# Designing a minibinder against bacterial ribosomal protein uL22

The target is the large ribosomal subunit protein uL22 from Bacteria.

Target sequence: MVEAHATARYVRTSAQKAGLVLDIIRGRDVNSALTTLRFAKKSVARDIEKVLRSAIANAQQQDGFMGDVDRLYVSSCHANQGPGMKRVRPAPMGRAFRVVKRTAHLTVRVAEREVLPTKKKALKKNDSTDDA

Starting binder sequence: SEREEEYRRLKEIYEMLILLYIVLKKWRDDDEEDEEEDEEEFEKELEEIRRRIEELKRKIEELEQ

Computed backbone of the complex, before any changes:
């Protein structure tokens, strides 16, 4: 069973905002998650897409992976609060002032779905051990 | 079948886009005023997502016939 993760650190977003988007993709097939995230080109969704793609690539590098990305799903994901980033922002009146931008550390884990029948099986008396 | 799988996939993306739209719109309402030019670009992204949601709705309704 293949499982991998990736982490992006110091992403310029709040952990709370990132967490809301991560909640959307948690448990979804990676292909569906990627398709959805592409619609938000300038938000934290782009950063999440990058982390998801890295996790997929890490899974593809593992021994035993058969190259079937269609079987991967987002098994877990979370955002941790990172340090604040202090920036000096120029003001039109010539005085700079400081702002604190929030950061987050984004982690996405993907895994192969278990080959377990969640739909009813035909009533076979001796269920063979084929991995359907 | 492929048609049944396509239907499920479209429904899943449709639901995810609705949630994404809600989250992003909430952010606009609660966002800090760091970059005002982002508001216009942000509205374009929201409208594009809305158009995609309506497109998927039509495709899903066609498959449900």
């Amino acid at each position: 069973m293949v499982e991998a993760h990736a982490t992006a650190r110091y992403v310029r977003t709040s952990a709370q905002k990132a967490g809301l988007v991560l909640d959307i993709i948690r448990g979804r097939d990676v292909n569906s998650a990627l398709t959805t995230l592409r619609f938000a080109k300038k938000s934290v969704a782009r950063d999440i897409e990058k982390v998801l793609r890295s996790a997929i690539a890490n899974a593809q590098q593992q021994d035993g992976f058969m190259g079937d990305v269609d079987r991967l799903y987002v098994s877990s994901c979370h955002a941790n609060q990172g340090p604040g980033m202090k920036r000096v922002r120029p003001a039109p009146m010539g005085r700079a002032f400081r702002v604190v931008k929030r950061t987050a550390h984004l982690t996405v884990r993907v895994a192969e779905r278990e080959v377990l029948p969640t739909k009813k099986k035909a009533l076979k008396k001796n269920d063979s051990t084929d991995d359907a | 079948s492929e048609r049944e799988e396509e239907y499920r996939r479209l429904k899943e993306i449709y639901e995810m886009l609705i949630l994404l739209y809600i989250v992003l719109k909430k952010w606009r309402d609660d966002d800090e005023e760091d970059e005002e030019e982002d508001e216009e670009e942000f509205e374009k992204e929201l409208e594009e997502i809305r158009r995609r949601i309506e497109e998927l709705k039509r495709k899903i309704e066609e498959l449900e016939q």

Every structure and every binding effect described here is computed; nothing has been measured.

## Helix 2 and the loop facing Lys41 and Lys42

With E2P near the start of the binder's helix 1 and E45H on its helix 2, binding is predicted to improve, and this mutant becomes the running best. Residue 2 has no steady target contact before or after. Glu45 hydrogen-bonds to the backbone of target Lys42; His45 instead bonds to the backbone of Lys41 and rests against Ala40 and Lys41. The imidazole ring probably offers more contact surface while staying polar, though the two substitutions are not tested apart.

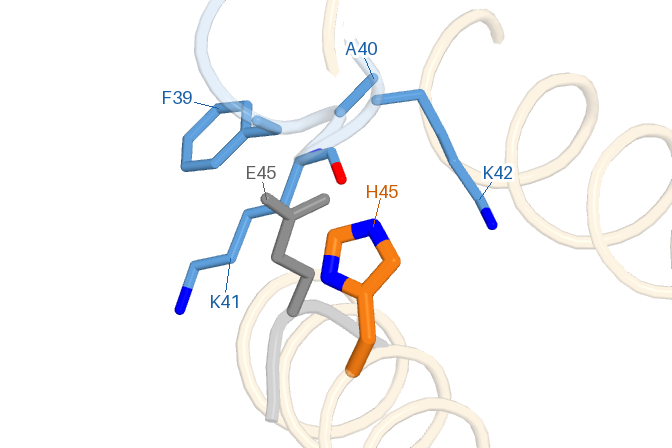
Close-up of E45H, with the old side chain in gray, the new one in orange and target residues Phe39, Ala40, Lys41 and Lys42 in blue. Dashes in these pictures mark polar contacts in a single prediction; the text follows the consensus of the predictions, so the two can differ.

D34E, in the loop between the helices, and E48H, on helix 2, are predicted to render the binder less sticky toward the target, so the running best stays. Asp34 only grazes target Lys17, while the longer Glu34 forms a salt bridge with it. Glu48, however, gives up its salt bridge with target Lys41, and His48 lies against Phe39 instead. Losing a full negative charge beside a lysine may cost more than the new contacts return.

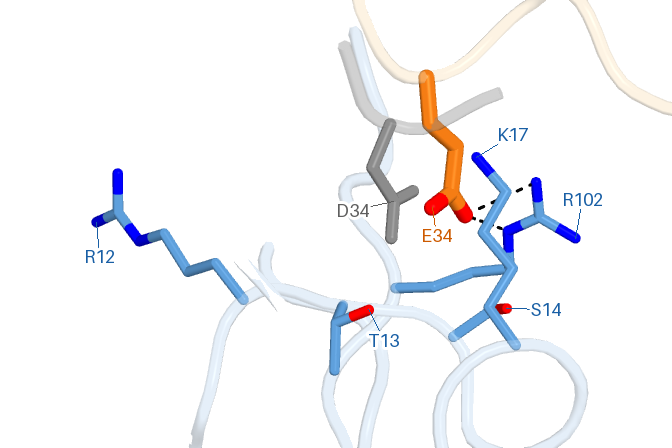
Close-up of D34E, with target residues Arg12, Thr13, Ser14, Lys17 and Arg102.

If the running best is edited by R8N on helix 1, E37V in the loop and E48P on helix 2, it is expected to bind the target less strongly, and it is set aside. Residue 8 has no steady contact either way. Glu37 loses its salt bridge with target Lys42 and Glu48 its bridge with Lys41; Val37 finds no partner, and Pro48 makes only slight contact with Phe39. A new salt bridge from binder Glu33 to target Arg102 does not make up the difference. The likely reason is that two acids facing lysines are gone.

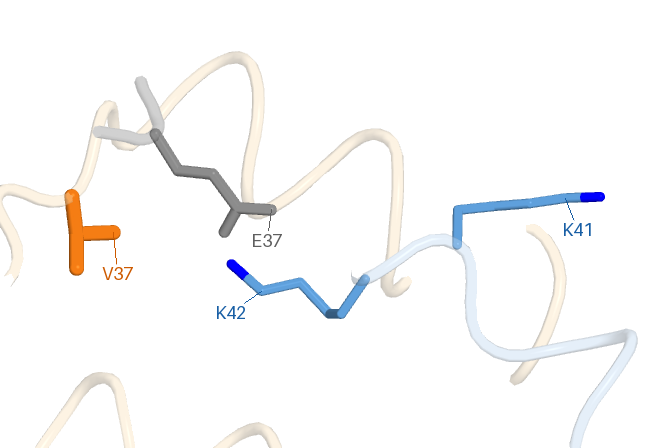
Close-up of E37V, with target residues Lys41 and Lys42.

## The middle of helix 1 and its far end

With M16L in the middle of helix 1 and E35W in the loop, binding is predicted to weaken greatly, and the running best is unchanged. Met16 nestles among target Ile24, Ile25, Arg28, Ser32, Ala33 and Thr36, and Glu35 hydrogen-bonds to both the side chain and the backbone of Ser43. The model gives no reliable placement for the mutant, so its contacts cannot explain the drop or show which substitution matters more.

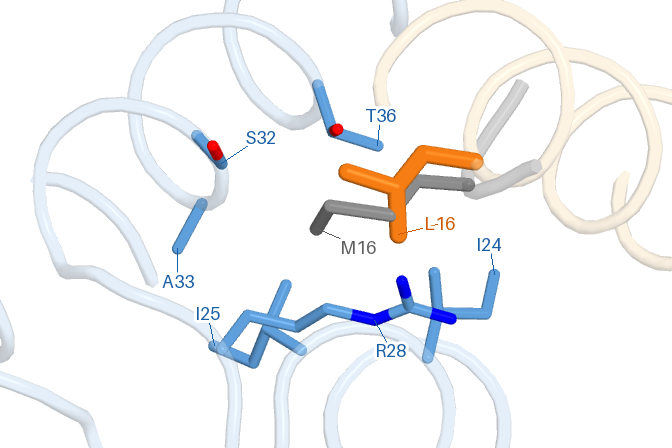
Close-up of M16L, with target residues Ile24, Ile25, Arg28, Ser32, Ala33 and Thr36.

I13Y and W27Q, both on helix 1, are predicted to render the binder less sticky toward the target; the mutant is not kept. Ile13 touches target Ser32 and Thr35, whereas Tyr13 keeps only Thr35. Trp27 covers Lys17, Val21 and Val44; Gln27 hydrogen-bonds to the backbone of Lys17 and sits against Leu20. Gln has far less nonpolar surface than Trp, which plausibly contributes to the loss.

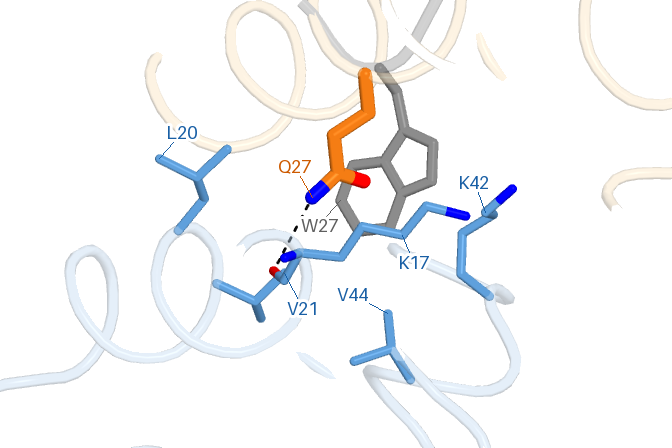
Close-up of W27Q, with target residues Lys17, Leu20, Val21, Lys42 and Val44.

## Around Phe39 and Ala40

If the running best is edited by R9S and L24F on helix 1 and E32D in the loop, it is expected to bind the target more strongly, and this mutant becomes the new running best. Residue 9 lightly brushes target Ser32 in both versions. Leu24 touches Lys42, and the larger Phe24 reaches Ala40 as well. Residue 32 trades a salt bridge with Arg102 for one with Lys17, and binder Ile49 now meets Phe39. The wider nonpolar surface at position 24 may help, but the three substitutions arrive together.

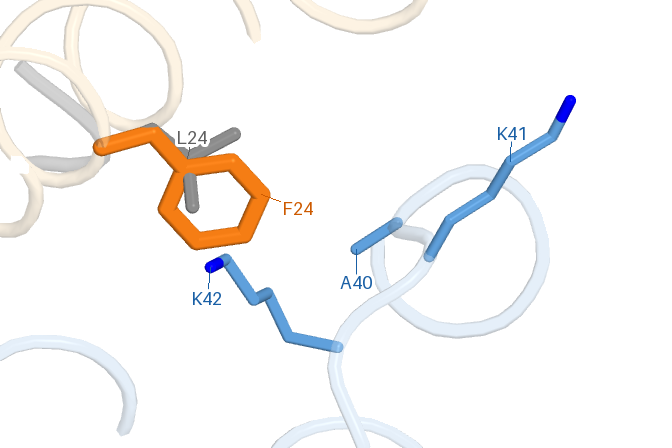
Close-up of L24F, with target residues Ala40, Lys41 and Lys42.

With F24L on helix 1, which restores the earlier residue, and I49V on helix 2, binding is predicted to weaken, and Phe24 and Ile49 stay. Leu24 keeps Lys42 but loses Ala40, and Val49 makes only marginal contact with Phe39, where Ile49 sits firmly. Both new side chains are smaller, so reduced nonpolar contact is a reasonable explanation.

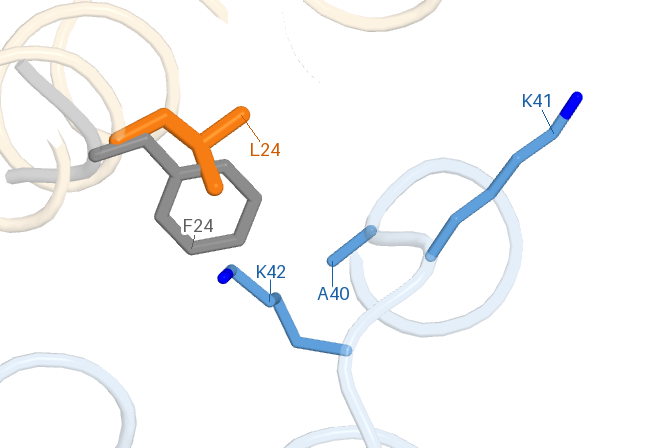
Close-up of F24L, with target residues Ala40, Lys41 and Lys42.

E37M in the loop and H45F on helix 2 are predicted to render the binder neither clearly more nor clearly less sticky toward the target, and the running best is retained. Met37 loses the salt bridge with target Lys42 and just grazes Lys41. Phe45 gains Lys42 and keeps Ala40 and Lys41, but gives up Phe39 and the hydrogen bond to the backbone of Lys41. Added nonpolar contact and lost polar contact may roughly cancel.

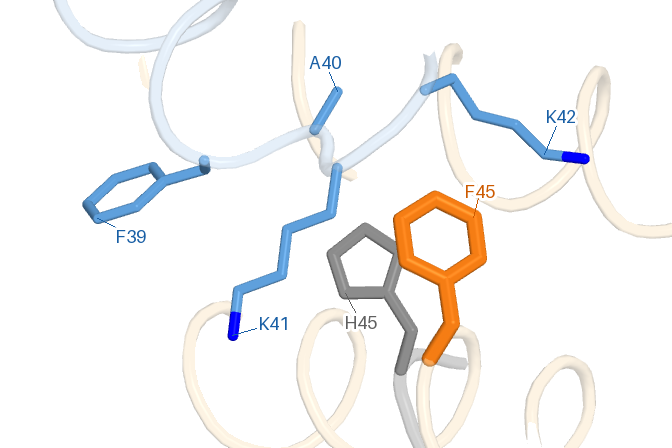
Close-up of H45F, with target residues Phe39, Ala40, Lys41 and Lys42.

## The face of helix 1 over Ile24, Arg28 and Thr35

If the running best is edited by I13V, E15V and L19F, all on helix 1, it is expected to bind the target much less strongly, and it goes no further. Val13 still touches target Ser32 and Thr35, and Phe19 still touches Ile24. The clearest change is at position 15, where Glu15's salt bridge with Arg28 becomes a faint touch from Val15. An uncharged side chain cannot pair with arginine's charge, which may account for part of the loss.

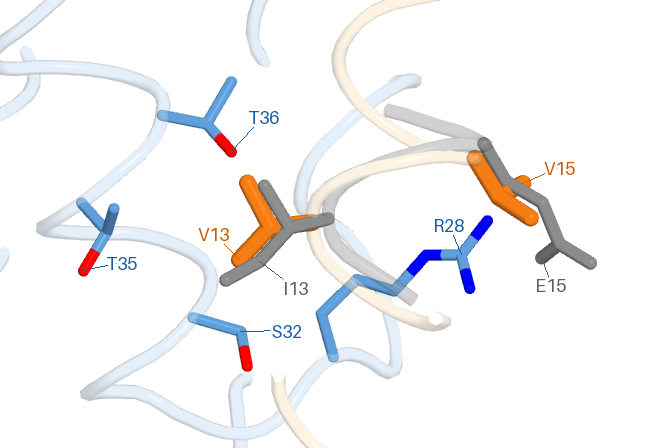
Close-up of I13V and E15V, with target residues Arg28, Ser32, Thr35 and Thr36.

With I13T and M16F on helix 1 and E48Y on helix 2, binding is predicted to weaken greatly, leaving the running best in place. The original residues cover Ser32 and Thr35 (Ile13), cover the Ile24 to Thr36 stretch (Met16), and form a salt bridge with Lys41 (Glu48). The mutant has no dependable modelled placement, so the contacts cannot say which replacement does the damage.

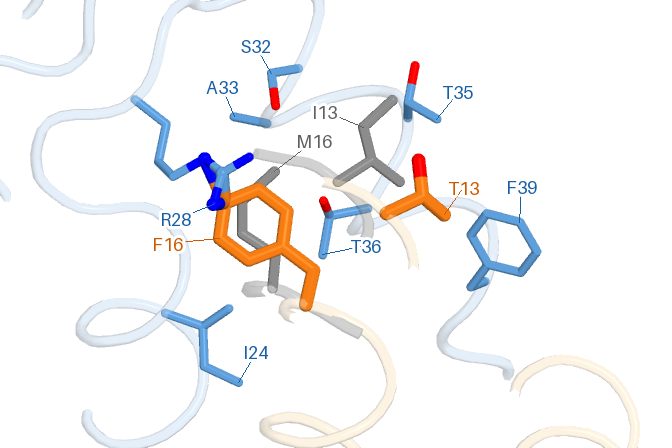
Close-up of M16F and I13T, with target residues Ile24, Arg28, Ser32, Ala33, Thr35, Thr36 and Phe39.

E15Q on helix 1 and E36D in the loop are predicted to render the binder far less sticky toward the target, and neither is adopted. Gln15 is close to Glu15 in size but uncharged, and it merely brushes target Arg28. Asp36, shorter than Glu36, loses a salt bridge with Arg89. Binder Glu12 also drops its hydrogen bond to the backbone of Asp29. The loss of two charge pairs with arginines fits the result.

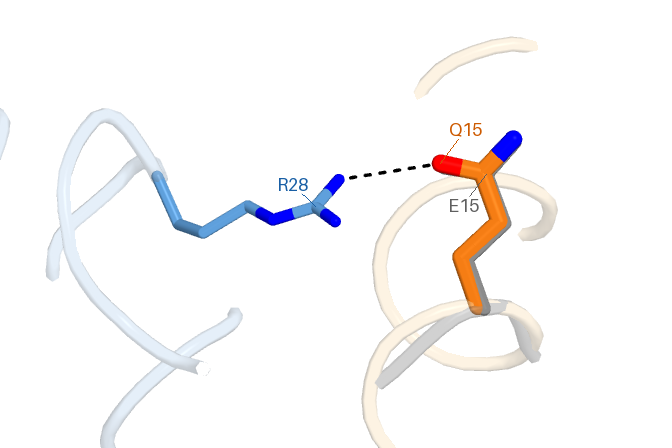
Close-up of E15Q, with target residue Arg28.

If the running best is edited by L20Y on helix 1 and D32E in the loop, it is expected to bind the target much less strongly, so it is dropped. Leu20 sits against target Ile24 and Ala40, and Asp32 forms a salt bridge with Lys17. No trustworthy placement emerges for the new residues. Tyr is bulkier and more polar than Leu, so a poor fit is possible, but the contacts do not show it.

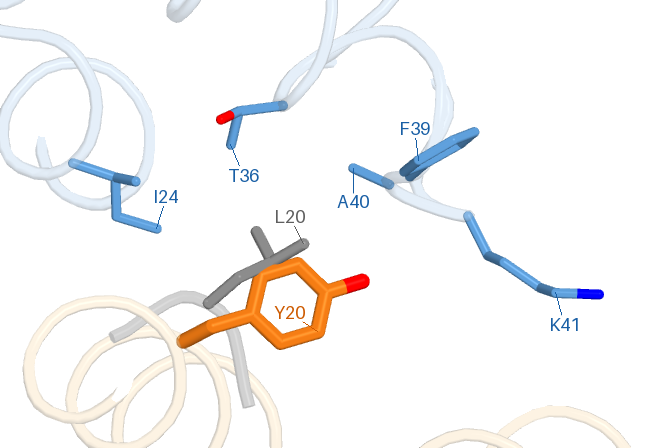
Close-up of L20Y, with target residues Ile24, Thr36, Phe39, Ala40 and Lys41.

With E15N and L20M, both on helix 1, binding is predicted to weaken greatly, and the running best carries on. Asn15 lacks the charge that lets Glu15 pair with target Arg28. Met20 replaces a Leu that rests on Ile24 and Ala40. The mutant's placement is again too uncertain to read, so the lost charge is only a plausible part of the cause.

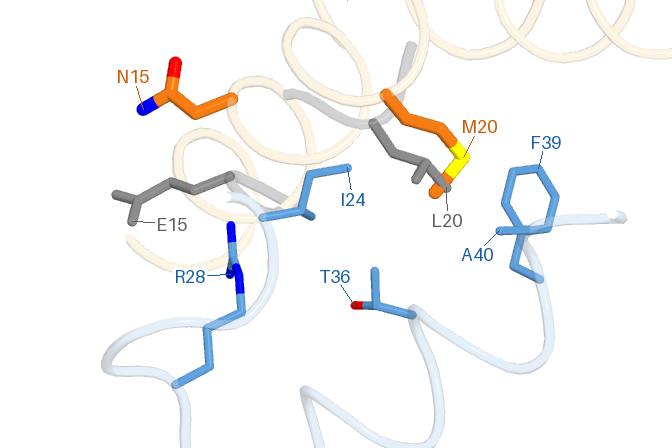
Close-up of L20M and E15N, with target residues Ile24, Arg28, Thr36, Phe39 and Ala40.

## Helix 2, the loop and the target's lysines

S9Q on helix 1 and H45Q on helix 2 are predicted to render the binder less sticky toward the target, and His45 remains. Position 9 has little contact to lose. Gln45 keeps Lys41 but loses Phe39, Ala40 and the hydrogen bond to the backbone of Lys41; nearby, Glu48 loses its salt bridge with Lys41 and Ile49 its contact with Phe39. Gln lacks the aromatic ring of His, which may explain the thinner contact.

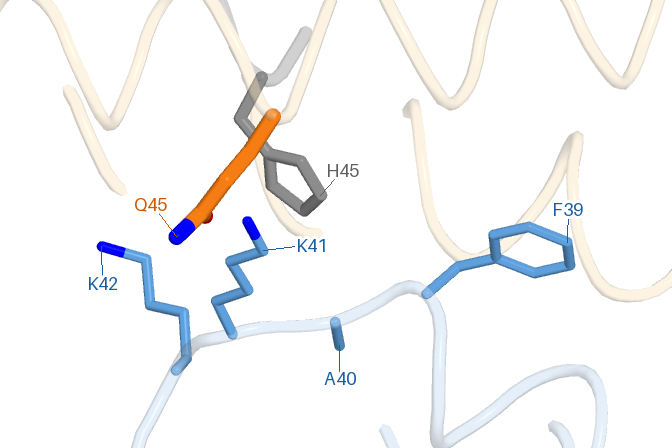
Close-up of H45Q, with target residues Phe39, Ala40, Lys41 and Lys42.

If the running best is edited by E37M in the loop and F42Q at the start of helix 2, it is expected to bind the target much more strongly, and it takes over as the running best. Met37 swaps a salt bridge with target Lys42 for contact with Lys41. Gln42 replaces Phe42's contact with Lys42 by a hydrogen bond. Elsewhere, Asp30 pairs with Lys17, and Glu36 hydrogen-bonds to the side chain and backbone of Ser43. A polar side chain plausibly suits Lys42 better, but the two substitutions are not separated.

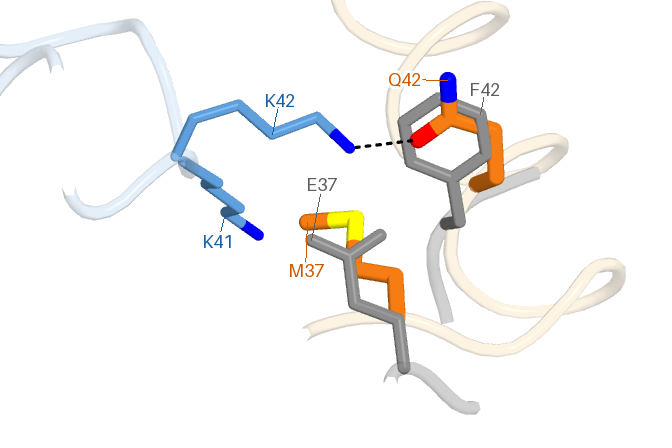
Close-up of E37M and F42Q, with target residues Lys41 and Lys42.

With L19K on helix 1 and I49M on helix 2, binding is predicted to weaken, and both original residues stay. Lys19 still touches target Ile24 but brings a positive charge close to Arg28. Met49 loses Phe39, and Gln42 loses its hydrogen bond to Lys42. Repulsion between like charges is a likely contributor.

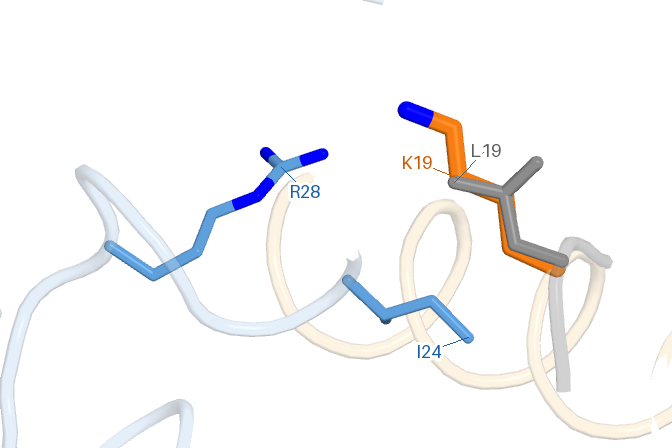
Close-up of L19K, with target residues Ile24 and Arg28.

D30E and E35D, both in the loop, are predicted to render the binder about as sticky toward the target as before, and the running best is not replaced. Glu30 loses Asp30's salt bridge with target Lys17, while residue 35 has no steady contact in either version. Binder Trp27 gains contact with Leu20, which may help offset the loss.

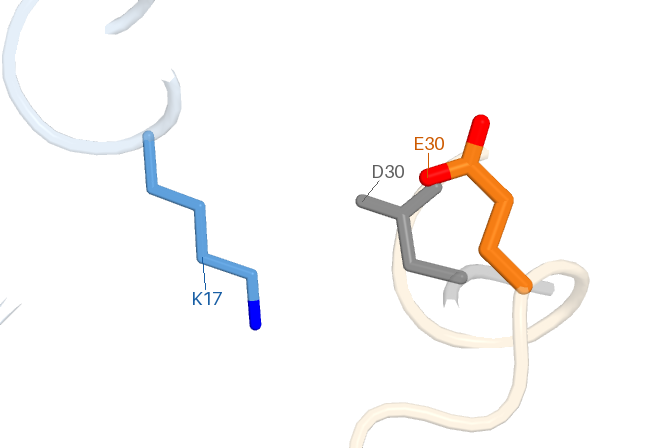
Close-up of D30E, with target residue Lys17.

## The final design

The best design overall is the mutant that introduced E37M and F42Q, which also carries E2P, R9S, L24F, E32D and E45H. It is predicted to bind far better than the starting design.

Final binder sequence: SPREEEYRSLKEIYEMLILLYIVFKKWRDDDDEDEEMDEEEQEKHLEEIRRRIEELKRKIEELEQ

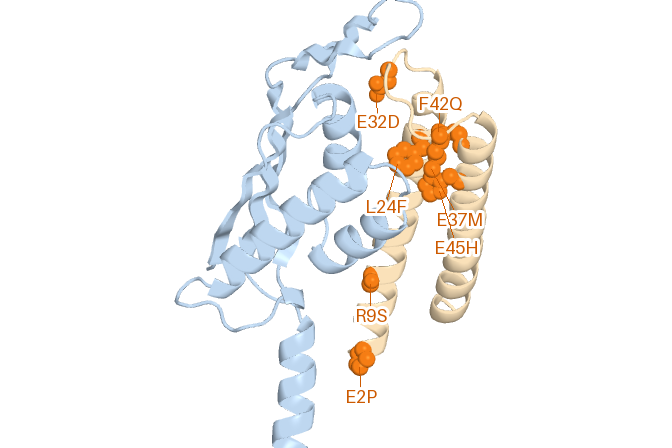
The whole final complex, with the target in pale blue, the binder in pale orange and the side chains that differ from the start as orange spheres.

## What this target wants from a binder

The predictions favor a nonpolar face on helix 1. Ile13, Met16, Leu19 and Leu20 lie along target Ile24, Ser32, Thr35 and Thr36, and every mutant that changes one of them is predicted to be worse, even with another nonpolar residue. Each such change came with others, so the cost of any one is uncertain. Further along, aromatic side chains look useful: Trp27 over Lys17, Val21 and Val44, and Phe24 over Ala40 and Lys42.

Acids are favored where the target is basic. Glu15 faces Arg28, and Val, Gln and Asn there all accompany large predicted losses. Glu48 faces Lys41, and His, Pro and Tyr there all accompany losses. Asp30 faces Lys17, but Glu seems tolerated.

On helix 2, His45 appears to suit Ala40 and Lys41 better than Gln; Phe may do about as well. Ile49 suits Phe39, with Val and Met both appearing in weaker mutants. Gln42 beside Lys42 and Met37 beside Lys41 belong to the largest predicted gain, yet Met37 paired with Phe45 brought no clear change, so its own value is unresolved.

The predictions advise against uncharged residues opposite Arg28, added positive charge near it, and trimming the side chains that cover Ala40 and Phe39.